The target is the ImmA/IrrE family metallo-endopeptidase from Francisella.

Target sequence: MTNEEVRKKANEVYKECSLKTPINLVKLANDLDYKVKISDLSNMDKDDLNTVSGAILYDDKTILIDSRQNPNRQRFTLAHEIGHLILNHRGSEDYSIDYRIQGQSERKEIEANIFASELLAPRDEVLEWAKKNKSDDGYVWLAKFVADFEISYQASEIRLETLGIPYV

Starting minibinder sequence: MEREEFERAVRKIAEFILANIEYFSDREIVEIAAFAYKLYSSEGIVSEEFRRFLKRFIDELKAERKRRKRERRRRQ

Folding the sequences together gives this model.
Amino acid sequence: MTNEEVRKKANEVYKECSLKTPINLVKLANDLDYKVKISDLSNMDKDDLNTVSGAILYDDKTILIDSRQNPNRQRFTLAHEIGHLILNHRGSEDYSIDYRIQGQSERKEIEANIFASELLAPRDEVLEWAKKNKSDDGYVWLAKFVADFEISYQASEIRLETLGIPYV
Amino acid sequence: MEREEFERAVRKIAEFILANIEYFSDREIVEIAAFAYKLYSSEGIVSEEFRRFLKRFIDELKAERKRRKRERRRRQ
């Protein structure tokens, strides 16, 4: 799929499921017939640098989210795993494992990241939020964006920069 | 009881942060302010006096971020 097709798919899910920011990702996973479990996944790490972020157990219909991540990072990881389900990224194996570093340049991982970013912070919702939250000097407050959308500091910076919204 | 103790602890932490703000990164300031916003938005869970304190604390953190941004512009 192209990047635009992935964004369009995320927007379709947002509308069809009547989602509201901040998104209830656990409910969305449950609507897809998946359970979400947050637990320490360190026994699945590849090495000290390639720690596990999340995993999907297809036969068990379970998404695993690594508890070592802060809550907003856990939300991004969960949206990313939901992206794999919605975009039909399942291969022949009964599971998939996502690492923090390894594999991030693979097309499926890029698509899942685009899906997650668009789902958590939809373009039109962010632009509308910015109109309401822009100060007299034309800047939005990054901390308020993080709080209102419940996405990580890093993902928030990327999203606002990608949309051309100046922030402090 | 538990609420009052929580609010006192948070006030002490906030005062420590402001007194030592130069040792906190931009990321840390933003993350602290985001948590403070979530507490501030929790109507009925925290006292009104504590909500006013949180607002002042958030404003101080925003002011520090703006100060750092102005300093970077002057170096360009």

All structures described here were computed models, and all binding outcomes were predicted from them rather than measured.

## Candidate 1: positions 38 and 61

The starting binder, the first template, received two changes: K to V at position 38 in helix 2 and L to A at position 61 in helix 3. K38 had formed a salt bridge with target E150, while L61 only grazed target W141. The candidate ranked lower and was set aside. A61 rested against W141, but V38 merely brushed target A147, so the lost charge pair may have been the cost.

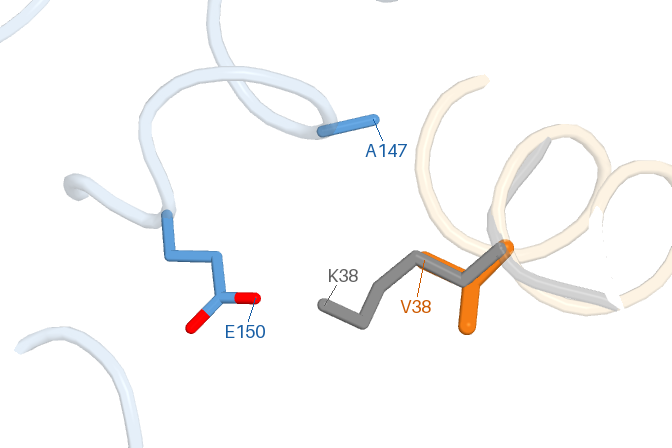
K to V at position 38, with the old side chain gray, the new one orange, and target A147 and E150 blue. Only one of the repeated predictions is pictured each time, with dashes for its possible hydrogen bonds; the description keeps to bonds found in a majority of the models.

## Candidate 2: positions 33 and 37

In helix 2, A to G at position 33 came with Y to R at position 37. Both original residues had touched target W141, with Y37 also hydrogen-bonding to it and lying against target A143 and K144. The predicted effect was strongly negative, and the binder could not be placed reliably. Glycine may have loosened the helix, and arginine may have suited this largely nonpolar patch poorly.

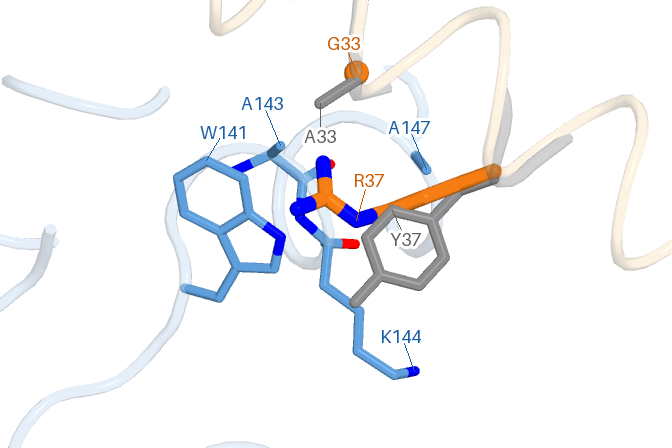
A to G at position 33 and Y to R at position 37, overlaid on the template's pose near target W141, A143 and K144.

## Candidate 3: positions 41 and 62

The changes were S to Q at position 41 in helix 2 and K to E at position 62 in helix 3. S41 had lacked a stable partner, and K62 had leaned on target W141. The pair was predicted to strengthen binding and entered the template. Q41 hydrogen-bonded to target D148, E62 stayed against W141, and binder V30 now reached that ring too. Glutamine's longer reach plausibly helped, though either change could have contributed.

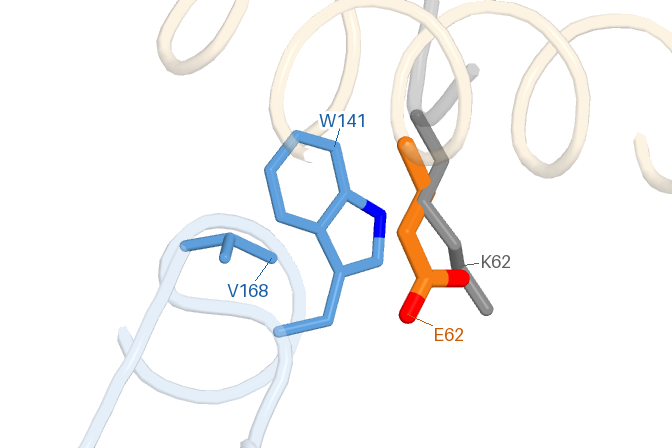
K to E at position 62, beside target W141 and V168.

## Candidate 4: positions 30 and 61

V to Y at position 30 in helix 2 was paired with L to E at position 61. V30 had nestled among target W141, L142, A143 and Y153, while L61 skimmed W141. This candidate ranked far lower and gave no trustworthy bound arrangement. Tyrosine may have been too large for valine's niche, or glutamate may have disturbed the binder's own packing.

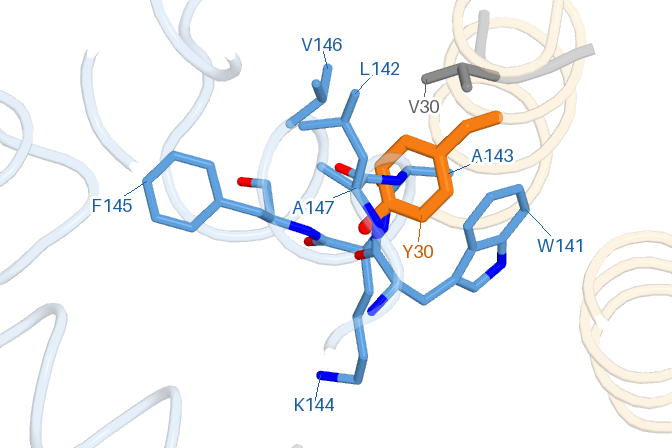
V to Y at position 30, overlaid on the template's pose near target W141, L142, A143 and V146.

## Candidate 5: positions 30 and 37

Two side chains grew: V to M at position 30 and Y to W at position 37. V30 had occupied the same niche, and Y37 had covered target W141, A143, K144 and A147. Binding was predicted to weaken greatly. The binder's placement was too uncertain to read contacts from, but crowding at either site is a reasonable guess.

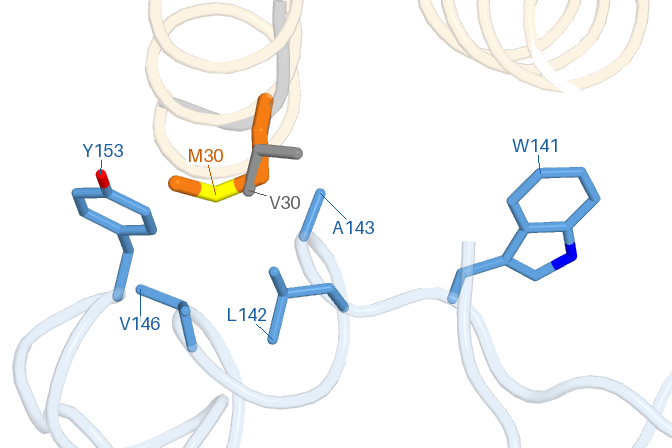
V to M at position 30, among target W141, L142, A143 and Y153.

## Candidate 6: positions 62 and 65

Helix 3 received E to D at position 62 and R to F at position 65. Both old residues had lain against target W141, and R65 also met target V168. The candidate ranked far below the template. D62 kept its contact, but F65 traded W141 for target L142. Binder V30 also lost W141, and binder K69 lost target Y139, suggesting a wider shift of the interface.

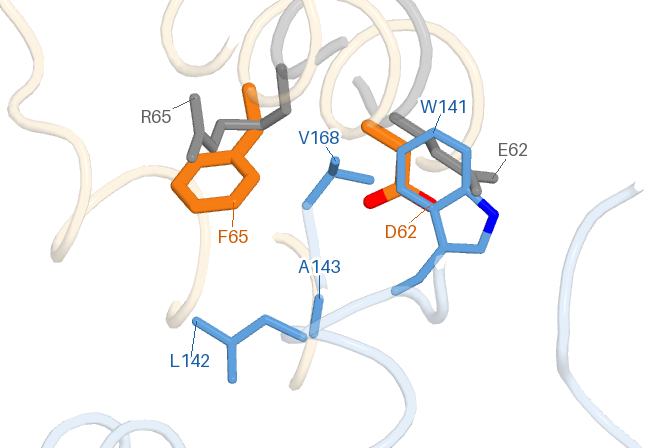
E to D at position 62 and R to F at position 65, with target W141, L142 and V168.

## Candidate 7: positions 66 and 69

Farther along helix 3 came K to R at position 66 and K to F at position 69. Both lysines had touched target V168; K66 also formed a salt bridge with target D137, and K69 rested on target Y139. The predicted effect was positive, and this candidate became the template. R66 kept lysine's contacts and added hydrogen bonds to target S135 and the Y139 backbone, probably because arginine's broad tip can serve several partners. F69 offered Y139 and V168 an aromatic face, which may also have helped.

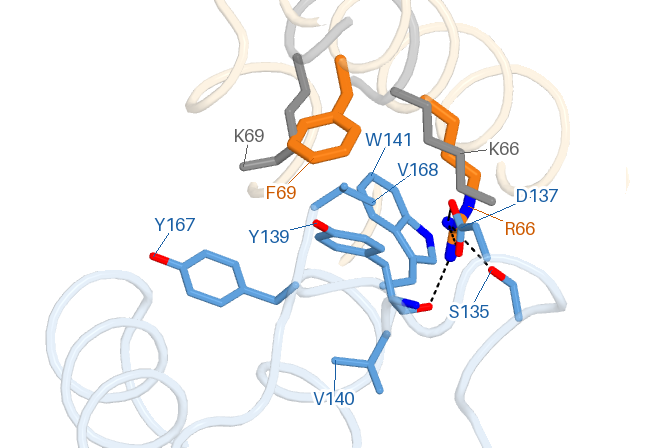
K to R at position 66 and K to F at position 69, with target S135, D137, Y139 and V168.

## Candidate 8: positions 27 and 65

R to Q at position 27 in helix 2 accompanied R to M at position 65. R27 had contacted target Y153, and R65 had spanned target W141 and V168. Predicted binding was essentially unchanged, so the template stayed. Q27 held Y153 and M65 held only W141. Binder A34 gained target A147, while binder R66 lost its bond to the target Y139 backbone. Neither arginine's charge appeared essential.

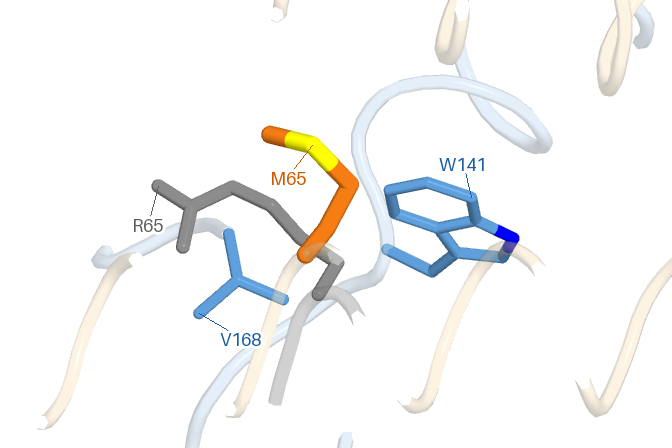
R to M at position 65, near target W141 and V168.

## Candidate 9: positions 33 and 34

Neighboring residues changed, A to P at position 33 and A to L at position 34. A33 had sat against target W141, and A34 against target A143 and V146. The changes were predicted to weaken binding. P33 now met A143, L34 met target A147, and binder Y37 lost W141. Binder R27 left target Y153 for a salt bridge with target E157. Proline's strain on the helix or leucine's bulk probably displaced this close-fitting face.

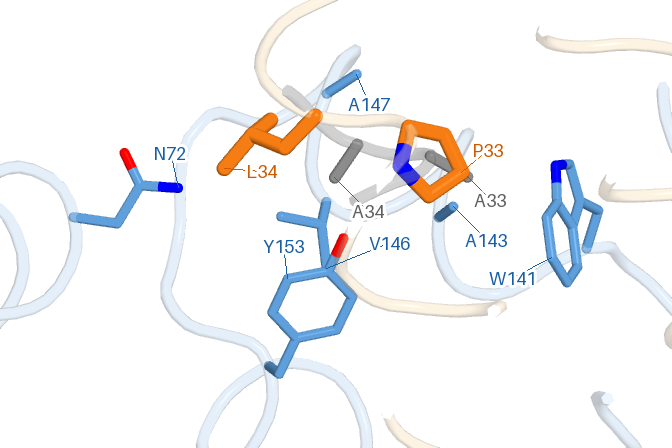
A to P at position 33 and A to L at position 34, with target W141, A143, V146 and A147.

## Candidate 10: positions 37 and 69

This candidate combined Y to R at position 37 with F to R at position 69. Y37 had covered target W141, A143, K144 and A147, and F69 had adjoined target Y139 and V168. It ranked much lower, with no dependable model of the complex. Position 69 had earlier accommodated a positive lysine, so suspicion falls more on R37, perhaps repelled by K144, although it was never tested alone.

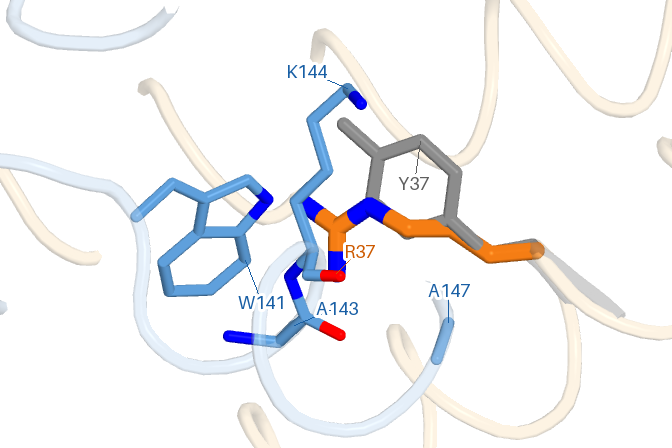
Y to R at position 37, overlaid on the template's pose beside target W141, A143, K144 and A147.

## Candidate 11: positions 27 and 37

R to Q at position 27 returned, now with Y to I at position 37. R27 had touched target Y153, and Y37 the patch around target A143. The ranking hardly moved, and the template was retained. Q27 kept Y153, while I37 kept target A143, K144 and A147 without reaching W141. Binder R66 lost its backbone bond to target Y139. A nonpolar side chain without a ring seemed sufficient at position 37.

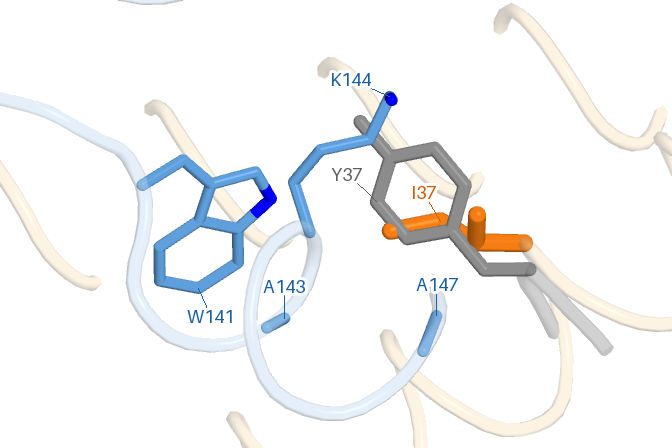
Y to I at position 37, with target W141, A143, K144 and A147.

## Candidate 12: positions 29 and 66

I to N at position 29 in helix 2 joined R to Y at position 66. I29 had only brushed target W141, whereas R66 engaged target S135, D137, Y139 and V168. The predicted effect was neutral, and neither change was kept. N29 found no lasting partner, but Y66 hydrogen-bonded to D137 and lay against W141. Binder V30, A33 and Y37 lost W141, while binder R65 bonded to the V168 backbone. Gains and losses may have cancelled.

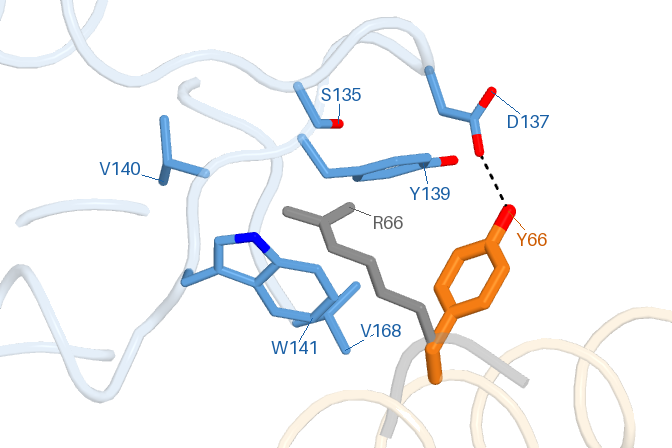
R to Y at position 66, with target S135, D137, Y139 and W141.

## Candidate 13: positions 41 and 65

Next came Q to K at position 41 and R to Y at position 65. Q41 had hydrogen-bonded to target D148, and R65 had rested on target W141 and V168. Binding was predicted to weaken sharply. K41 formed a salt bridge with D148 and Y65 kept arginine's partners, so the local contacts do not explain the drop. Binder V30, A34 and R66 each lost an interaction, possibly because a rigid ring at position 65 shifted the fit.

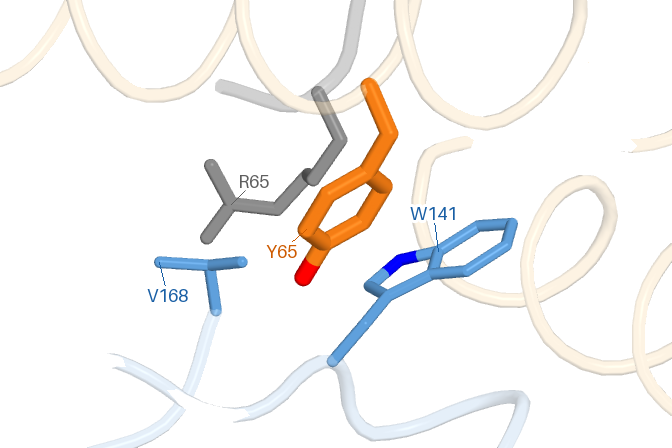
R to Y at position 65, beside target W141 and V168.

## Candidate 14: positions 27 and 31

R to L at position 27 and E to F at position 31 replaced two helix 2 residues that had leaned on target Y153. The candidate ranked lower. F31 still met Y153, but L27 had no consistent contact. Leucine may have lacked the reach of arginine or glutamine, though phenylalanine could share the blame.

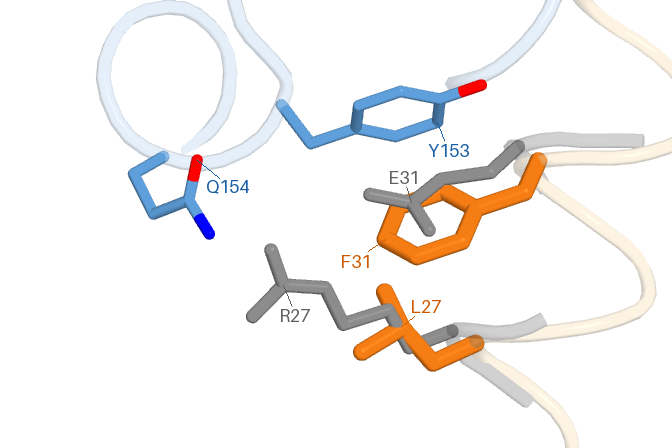
R to L at position 27 and E to F at position 31, near target Y153 and Q154.

## Candidate 15: positions 27 and 37

Here R to Q at position 27 came with Y to L at position 37. R27 had met target Y153, and Y37 target W141, A143, K144 and A147. The candidate ranked about level with the template, which stayed in place. The new residues kept all those partners except W141, and binder R66 again lost its backbone bond to target Y139. Like isoleucine, leucine apparently covered enough of the patch.

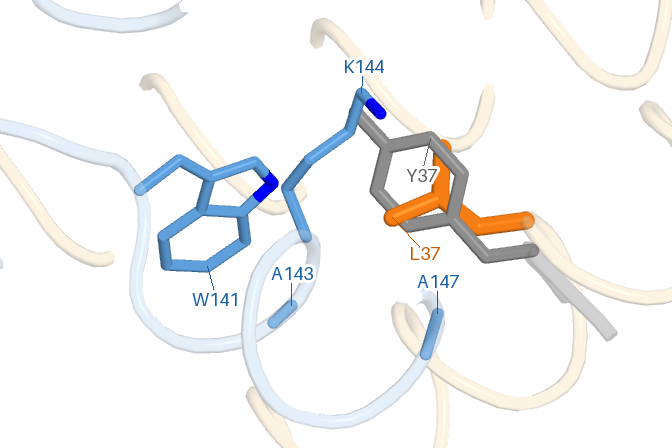
Y to L at position 37, with target W141, A143, K144 and A147.

## Candidate 16: positions 62 and 66

Two changes preserved charge: E to D at position 62 and R to K at position 66. E62 had touched target W141, and R66 had bonded to target S135, D137 and Y139. The predicted effect was negative. D62 remained on W141, but K66 made only glancing contact with D137. Lysine had formed a salt bridge there in an earlier template, so its surroundings, including the shorter D62, probably mattered too.

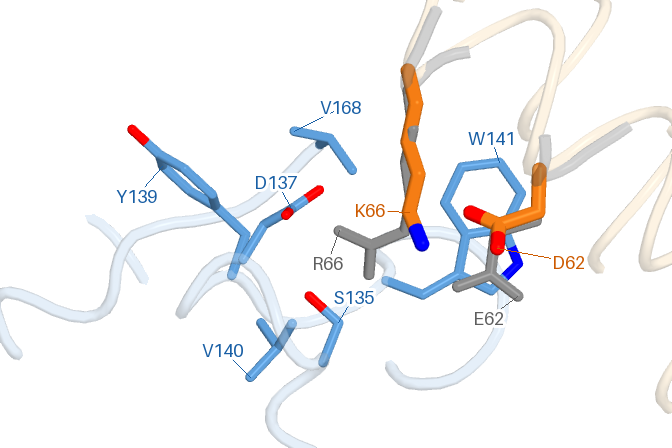
E to D at position 62 and R to K at position 66, with target S135, D137, Y139 and W141.

## Candidate 17: positions 62 and 65

E to Q at position 62 was combined with R to L at position 65. Both old residues had contacted target W141, with R65 extending to target V168. This pair was predicted to weaken binding. Both replacements kept W141, but L65 missed V168, binder V30 lost W141, and binder R66 lost its bond to target Y139. Methionine had also missed V168 without an overall penalty, so leucine's branching or the lost charge at position 62 seems a likelier cause.

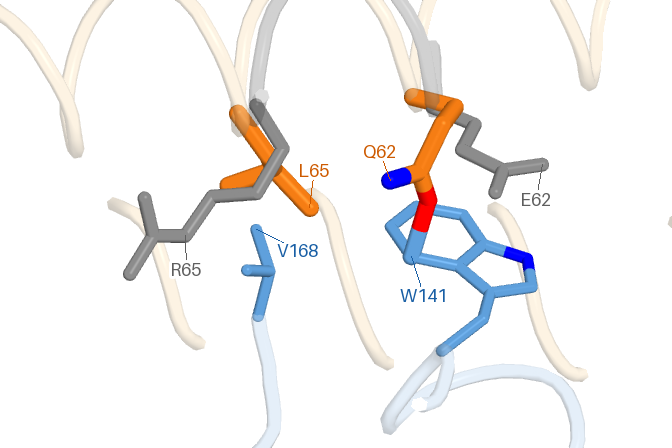
E to Q at position 62 and R to L at position 65, near target W141 and V168.

## The resulting design

Candidate 7 was the best design overall and ranked higher than the start, with a confidently modeled interface. It carried S to Q at position 41, K to E at position 62, K to R at position 66 and K to F at position 69.

Final sequence: MEREEFERAVRKIAEFILANIEYFSDREIVEIAAFAYKLYQSEGIVSEEFRRFLKRFIDELEAERRRRFRERRRRQ

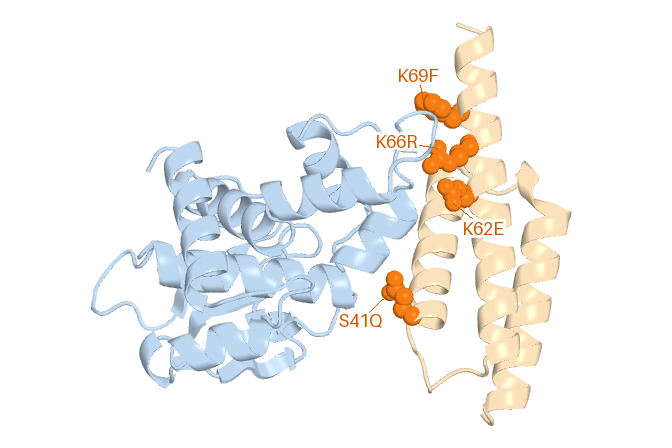
The final complex, with the target pale blue, the binder pale orange and the changed side chains as orange spheres.

The predictions favor a binder whose helices 2 and 3 both close around target W141. On helix 2, they favor compact residues at positions 30, 33 and 34, and tyrosine, isoleucine or leucine at 37. Arginine or glutamine at 27 reaches target Y153, and glutamine at 41 reaches target D148. On helix 3, they favor glutamate at 62, a flexible arginine or methionine at 65, arginine at 66 for the target loop around D137 (tyrosine was tolerated), and phenylalanine at 69 against target Y139 and V168.

Because the changes came in pairs, these individual preferences remain inferences. With that caution, the predictions argue against extra bulk at binder positions 30 and 34, glycine or proline at 33, arginine or tryptophan at 37, aspartate at 62, and aromatic rings at 65.